Substitutions in a nanobody against a DUF4325 domain protein

The starting design is a 112-residue nanobody modelled against helices and loops of a DUF4325 domain-containing protein from Methanosarcinales.

Target: MNTLNEKVIRAIRIADHVFRHLAFRESADDLFSYISSLEESDVIIDFSGVESITRSFAHQYLKNKDMSKKRIIERNIPSNVIQMFELVKKQKSERVRIDAEPIEVVDVVCSF

Starting nanobody: EVQLVESGGGLVQAGGSLRLSCVASGIISISYTMAWYRQPPGNERDWVATIAGGSTQYADSVKGRFTVSRDNAKNTLYLQMNSLEPEDTATYYCWDFRRPIWGQGTLVTVSS

Here is the predicted structure of the unmutated complex.
């Protein structure tokens, strides 16, 4: 028996696994749960066939991508999806950030 | 522990029908997005269908013949397979996108 257990880039055609209409933030969460379960460290998300996207999905998708341990490579992104991603990114940059005083680092010497 | 248990497979003649079930145990509820995959003998696991909320999507090879549905009260995912073809022969697995654990699957054999 010969098993090809190579470290390989995994390609996911998002319209085949999620939907052509990217509507629900919960679907973005589920997508990244699936991505995190993959053995490959690099994941290509192919947007071919995607027809629409909501602000809610886009916001959650971008948040999950930023938090992912995988290297996410995006391909074939339709112009309306690009525009929505840029809109959401602009909205995030307008947030007010409250700076806190430096937090004392507590050295935890615990044997787990 | 979390388990996904597929059932309903068997031997069927071409043109026949089967209904597969997937019961999730050890969890409060199944995820918003659930899917069916299949692994033909000697091949890689292939996507079959996805359901998220009330929306469904199917692989081209099964569209019009297969129907995915769910009963959230029973934590159960279904796959109704009609007009079965020998190429549908595979072990069928359900997938909870938030719980990346494969079950044993249920074997469907379609004879000509």
């Amino acid at each position: 028996m010969n098993t090809l257990n190579e470290k390989v880039i995994r390609a996911i055609r998002i319209a085949d696994h999620v939907f052509r209409h990217l509507a629900f933030r919960e679907s973005a969460d589920d997508l990244f749960s699936y991505i995190s379960s993959l053995e490959e460290s690099d994941v290509i998300i192919d947007f071919s066939g995607v027809e629409s996207i909501t602000r809610s999905f886009a916001h959650q998708y971008l948040k999950n991508k930023d938090m992912s341990k995988k290297r996410i490579i995006e391909r074939n992104i339709p112009s309306n999806v690009i525009q929505m991603f840029e809109l959401v990114k602009k909205q995030k940059s307008e947030r007010v950030r409250i700076d806190a005083e430096p937090i004392e680092v507590v050295d935890v010497v615990c044997s787990f | 522990e979390v388990q996904l248990v597929e059932s309903g497979g068997g031997l069927v003649q071409a043109g026949g029908s089967l209904r597969l079930s997937c019961v999730a145990s050890g969890i409060i509820s199944i995820s918003y997005t659930m899917a069916w995959y299949r692994q033909p003998p000697g091949n890689e696991r292939d996507w079959v269908a996805t359901i998220a909320g009330g929306s469904t999507q199917y692989a081209d090879s099964v569209k019009g013949r297969f129907t995915v549905s769910r009963d959230n009260a029973k934590n159960t995912l279904y796959l109704q397979m009609n007009s079965l073809e020998p190429e549908d022969t595979a072990t069928y697995y359900c997938w909870d996108f938030r719980r990346p654990i494969w079950g044993q699957g249920t074997l469907v054999t379609v004879s000509s």

Numbering is sequential along each chain, not by an antibody scheme. The binder's CDR1 and CDR3 meet around target Asp30, CDR2 lies against target Phe19, and framework residues Tyr37 and Trp47 hydrogen-bond to target His17 and the Asp16 backbone, respectively. All structures and binding effects here are computed, and only experiments could confirm them. Each variant alters one binder residue in the reference, the best design so far.

1. Binder Trp95, in CDR3, rests against target Tyr34. What does Trp95 to Arg do? Result: Predicted binding is reduced, and the variant cannot be placed reliably. A flexible, charged chain probably substitutes poorly for the broad indole ring.

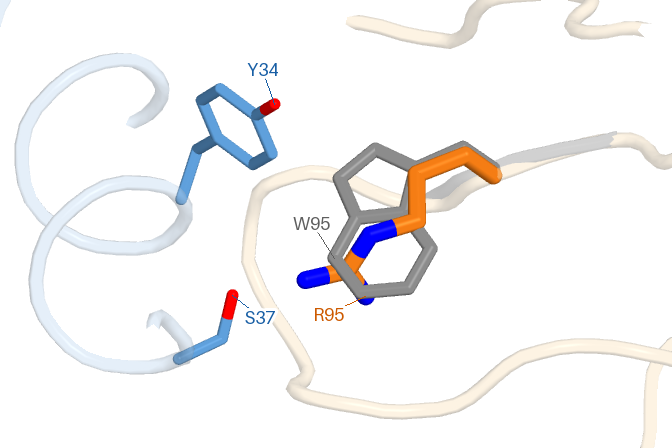
Trp95 to Arg, overlaid on the reference pose near target Tyr34 and Ser37, with the old side chain gray, the new one orange and target residues blue. In every panel, a dashed line is a polar contact in that particular model; only those that persist from model to model count as bonds in the text.

2. In CDR1, binder Tyr32 lies against target Phe24 and Glu26. How does Tyr32 to Asp fare? Result: Predicted affinity falls, with no dependable binding geometry. Aspartate removes the ring and may be repelled by target Glu26 and Asp30.

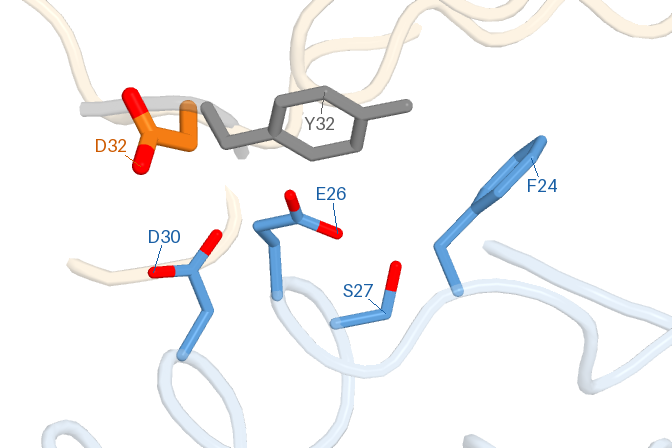
Tyr32 to Asp, with target Phe24, Glu26, Ser27 and Asp30.

3. Binder Phe97, in CDR3, contacts target Asp30 and Tyr34. What follows from Phe97 to Tyr? Result: The variant scores below the reference in predicted binding, and its placement is uncertain. The added hydroxyl may lack room or a hydrogen-bond partner.

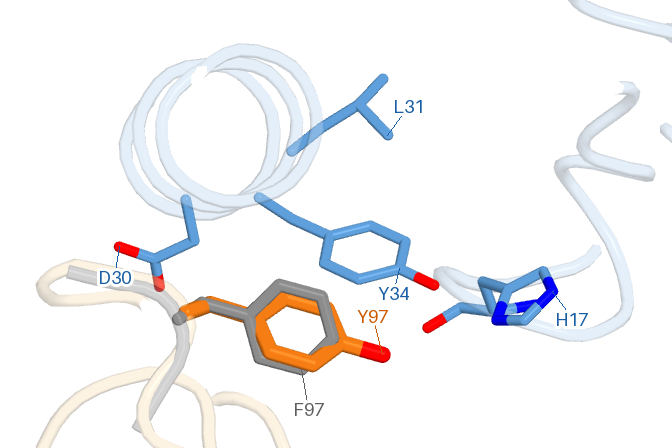
Phe97 to Tyr, overlaid on the reference pose near target His17, Asp30, Leu31 and Tyr34.

4. Binder Thr33, in CDR1, sits against target Asp30 and hydrogen-bonds to it through both backbone and side chain. What is the effect of Thr33 to Val? Result: The substitution is predicted to be deleterious, leaving no trustworthy pose. Valine has nearly the same shape but no hydroxyl, suggesting that the side-chain hydrogen bond matters.

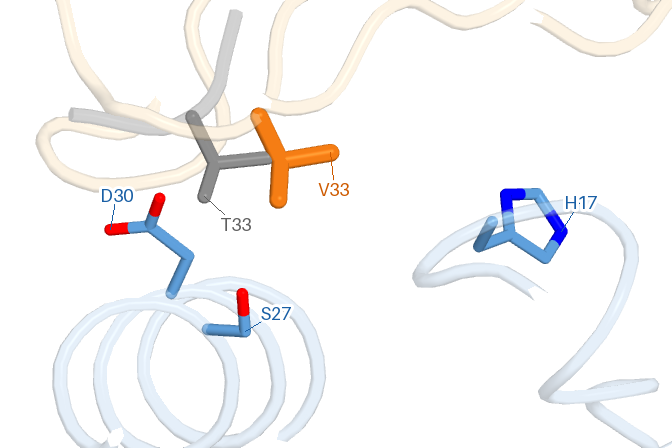
Thr33 to Val, with target His17, Ser27 and Asp30.

5. What about Thr33 to Arg, which puts a positive charge where the binder hydrogen-bonds to target Asp30? Result: A weaker binder is expected, and its orientation is unresolved. Arginine could in principle form a salt bridge, but is probably too long for so close a contact.

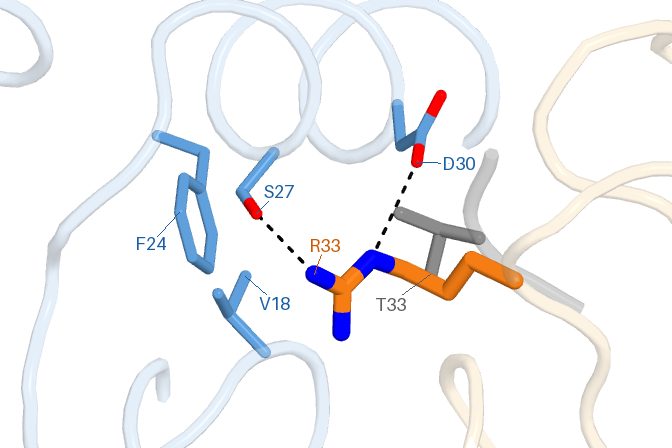
Thr33 to Arg, with target Val18, Phe24, Ser27 and Asp30.

6. How does Thr33 to Asn, a small amide at the same contact with target Asp30, compare? Result: Predicted binding is reduced, without a reliable pose. Asparagine can donate hydrogen bonds, but perhaps not with the geometry of the threonine hydroxyl.

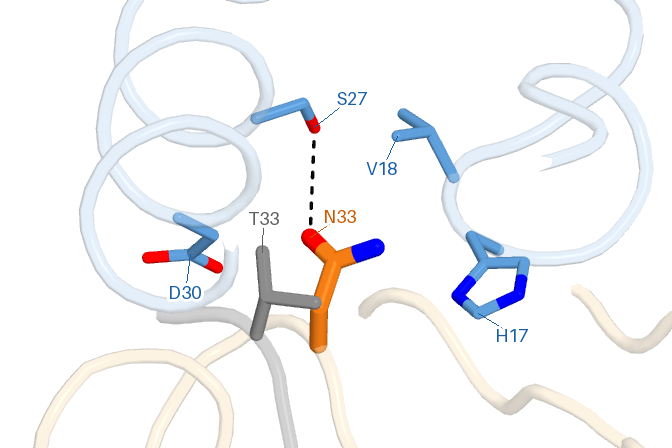
Thr33 to Asn, with target His17, Val18, Ser27 and Asp30.

7. Binder Thr50, in CDR2, touches target Phe19. What does Thr50 to Ile bring? Result: Predicted affinity falls, and the arrangement of the complex is doubtful. Although isoleucine generally suits an aromatic neighbor, its extra bulk or missing hydroxyl may be costly here.

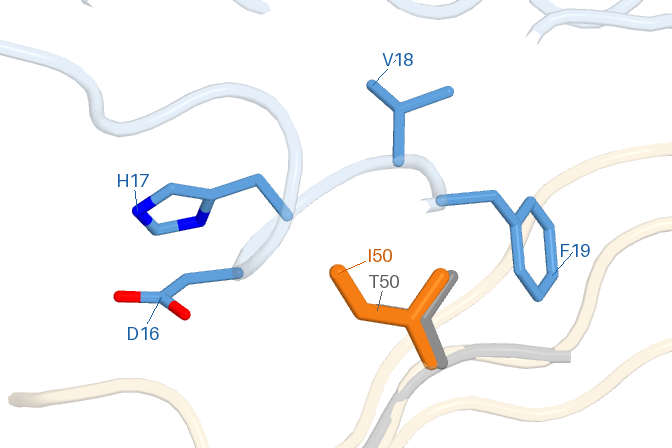
Thr50 to Ile, overlaid on the reference pose near target Asp16, His17, Val18 and Phe19.

8. Binder Thr33 still holds its hydrogen bonds to target Asp30. What happens with Thr33 to Lys? Result: This is predicted to be deleterious, with no convincing placement. As with arginine, opposite charge apparently cannot replace a short, well-positioned hydroxyl.

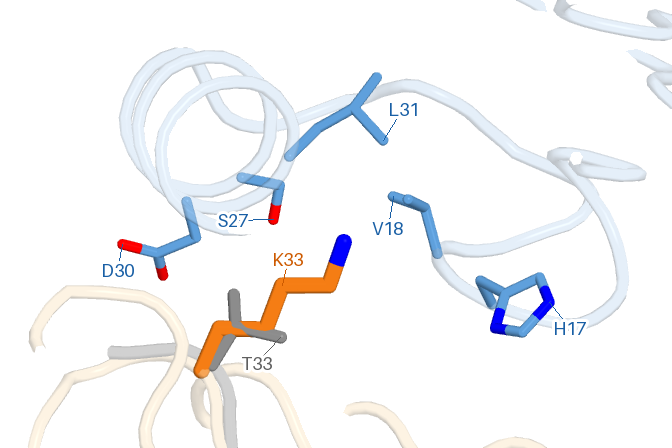
Thr33 to Lys, overlaid on the reference pose near target His17, Val18, Ser27, Asp30 and Leu31.

9. Binder Pro100, in CDR3, rests on target Ser37. What is the effect of Pro100 to Gly? Result: Predicted binding is improved, and this variant becomes the reference. Gly100 only grazes target Tyr34, but binder Thr50 gains a hydrogen bond to the target Val18 backbone. Removing proline's rigid ring may let the loop relax and the binder seat better.

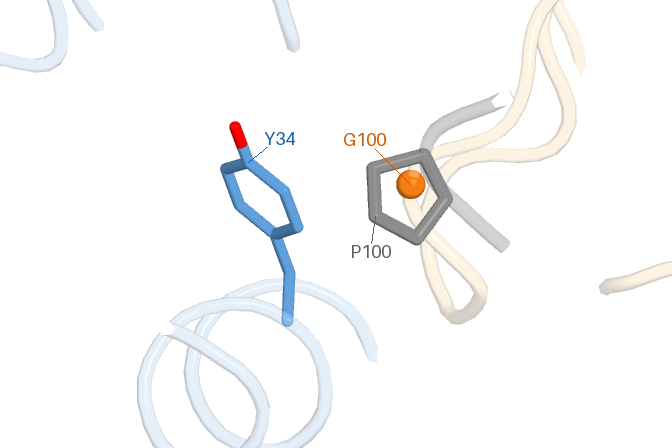
Pro100 to Gly near target Tyr34, with the earlier binder overlaid on the variant's pose.

10. Binder Gly100 makes only a faint contact with target Tyr34. How does Gly100 to Phe fare? Result: The variant is expected to be a weaker binder and has no dependable pose. The ring may crowd the interface, or the loop may need glycine's flexibility.

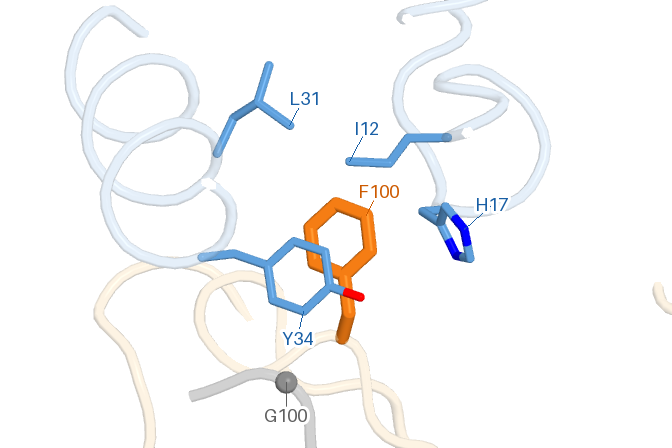
Gly100 to Phe, with target Ile12, His17, Leu31 and Tyr34.

11. Binder Gln57, in CDR2, now contacts target Phe19 and His21 and hydrogen-bonds to the backbone of target Arg20 and His21. What does Gln57 to Asp do? Result: Predicted affinity falls. Asp57 only brushes Phe19 and His21, while binder Thr50 loses its bond to target Val18 and binder Phe97 its contact with target Tyr34. Aspartate is shorter and lacks an amide donor, so it probably cannot hold this loop.

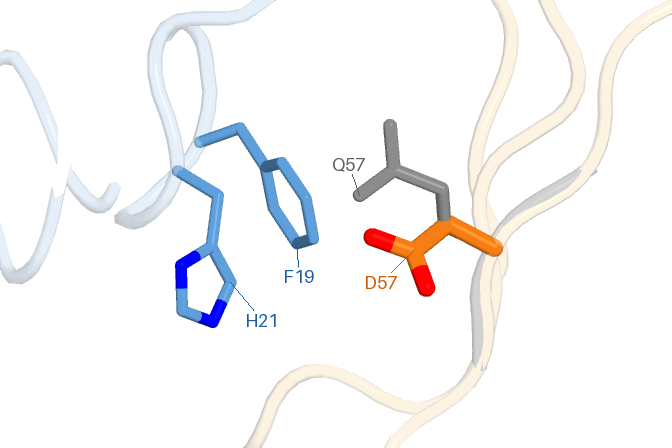
Gln57 to Asp near target Phe19 and His21, with the reference overlaid on the variant's pose.

12. With Gly100 present, binder Phe97 nestles among target Val18, Asp30, Leu31 and Tyr34. How does Phe97 to Tyr behave in this setting? Result: Predicted binding is greatly reduced, and no reliable pose emerges. These close, largely nonpolar surroundings seem ill suited to an extra hydroxyl.

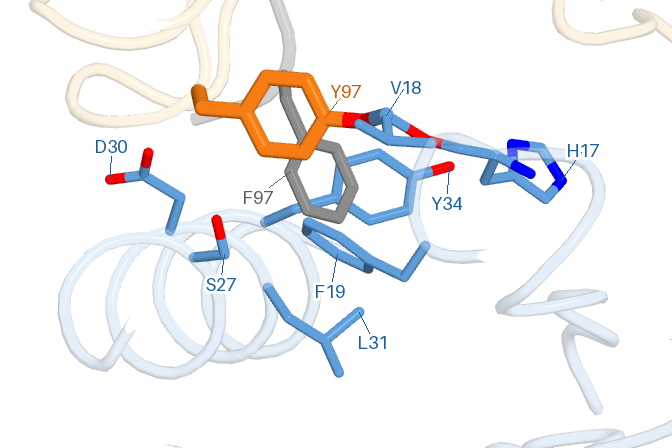
Phe97 to Tyr, with target His17, Val18, Phe19, Ser27, Asp30, Leu31 and Tyr34.

13. Binder Tyr32 still touches target Phe24 and Glu26. What does Tyr32 to Asp do alongside Gly100? Result: It scores far below the reference in predicted binding, with an uncertain placement. Lost ring contact and charge repulsion remain the likely causes.

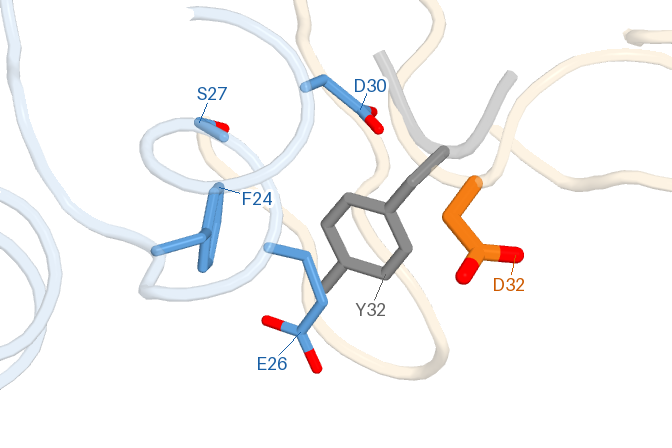
Tyr32 to Asp in the Gly100 design, with target Phe24, Glu26, Ser27 and Asp30.

14. Binder Arg98, in CDR3, contacts target Asp30 and Ser33. What follows from Arg98 to Ser? Result: Predicted binding is essentially unchanged, and the reference keeps Arg98. Serine still touches Asp30, though not Ser33. The salt bridge to Asp30 seen in the starting design is already absent from the reference, which may explain why the charge is dispensable.

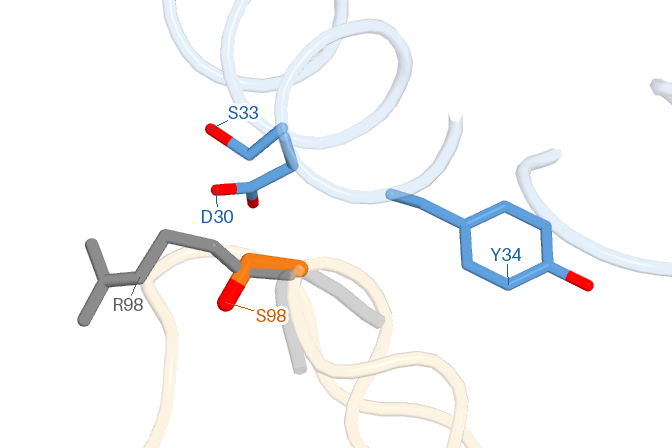
Arg98 to Ser, with target Asp30, Ser33 and Tyr34.

15. Binder Ile51, in CDR2, makes only marginal contact with target Phe19. What is the effect of Ile51 to Val? Result: Predicted affinity falls sharply, and the binder cannot be placed with confidence. The contacts do not explain this, though isoleucine may support CDR2 from within the nanobody.

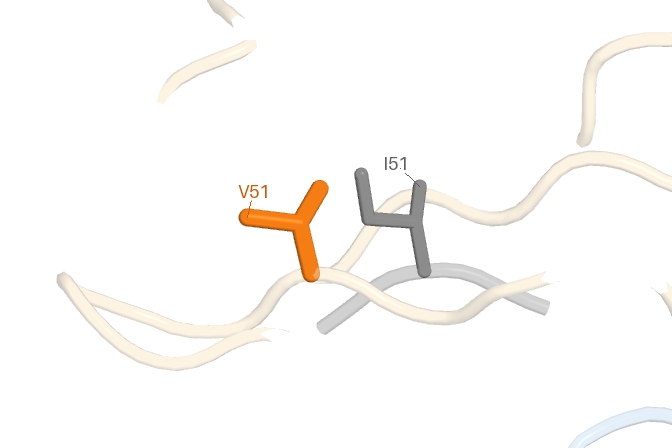
Ile51 to Val, with no target residue near enough to be drawn.

16. Binder Thr50 touches target Phe19 and hydrogen-bonds to the target Val18 backbone. How does Thr50 to Gln compare? Result: A much weaker binder is expected, with no trustworthy pose. Taken with isoleucine, this suggests that a larger side chain fits poorly here, whether polar or not.

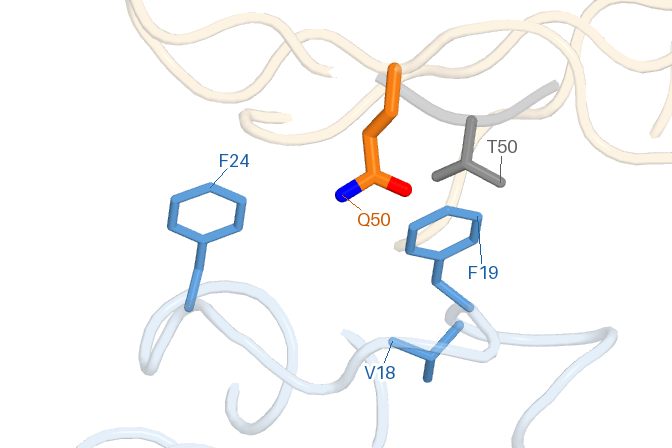
Thr50 to Gln, with target Val18, Phe19 and Phe24.

17. Binder Phe97 remains against target Val18, Asp30, Leu31 and Tyr34. What does Phe97 to Val do? Result: Predicted binding is greatly improved, and this variant becomes the reference. The pose shifts, with Val97 touching Asp30 and forming a backbone hydrogen bond to target His17. Binder Tyr32 leaves target Phe24 and Glu26 for Asp30, binder Thr33 gains contact with target Ser27, and binder Trp47 meets target Phe19. Binder Thr50 loses its bond to Val18. The smaller side chain probably allows a seating that the ring obstructed.

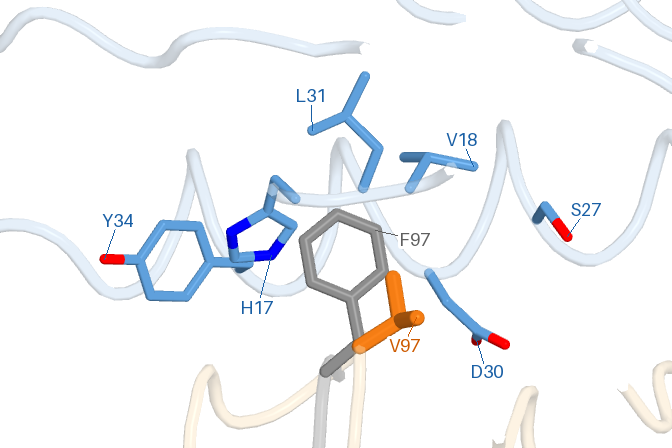
Phe97 to Val, with target His17, Val18, Ser27, Asp30, Leu31 and Tyr34.

The best design overall carries Pro100 to Gly and Phe97 to Val. Its predicted binding is far better than that of the start, and its interface is modelled with confidence.

Final nanobody: EVQLVESGGGLVQAGGSLRLSCVASGIISISYTMAWYRQPPGNERDWVATIAGGSTQYADSVKGRFTVSRDNAKNTLYLQMNSLEPEDTATYYCWDVRRGIWGQGTLVTVSS

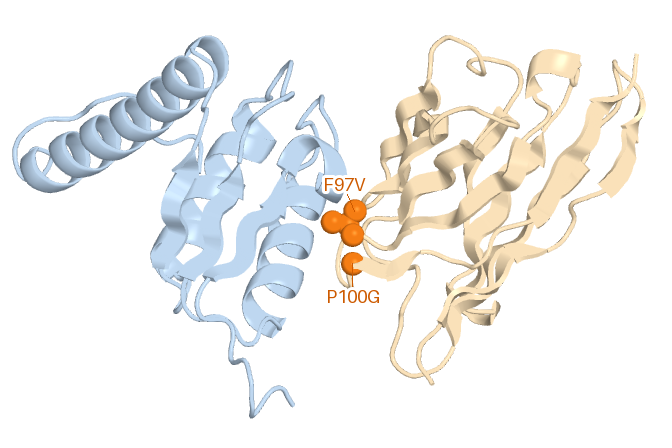
The final complex, with the target pale blue, the binder pale orange and the substituted positions 97 and 100 as orange spheres.

The predictions favor a binder centered on target Asp30, which binder Tyr32, Thr33, Val97 and Arg98 all touch. Position 33 favors threonine, whose short hydroxyl-bearing side chain suits the hydrogen bonds to target Ser27 and Asp30. CDR3 does best with a compact valine at 97 and a flexible glycine at 100, and reaches target His17 through Trp95 and Val97. Position 98 appears not to need a charge. On the target's aromatic loop residues, binder Trp47 covers Phe19, while binder Ala52, Ser55 and Gln57 meet Phe24.

The predictions disfavor aspartate at binder positions 32 and 57, arginine at 95, aromatic rings at 97 and 100, larger residues at 50, shortening Ile51, and every replacement tried for Thr33. Most of these preferences come from before the final shift in pose and remain untested in the new arrangement.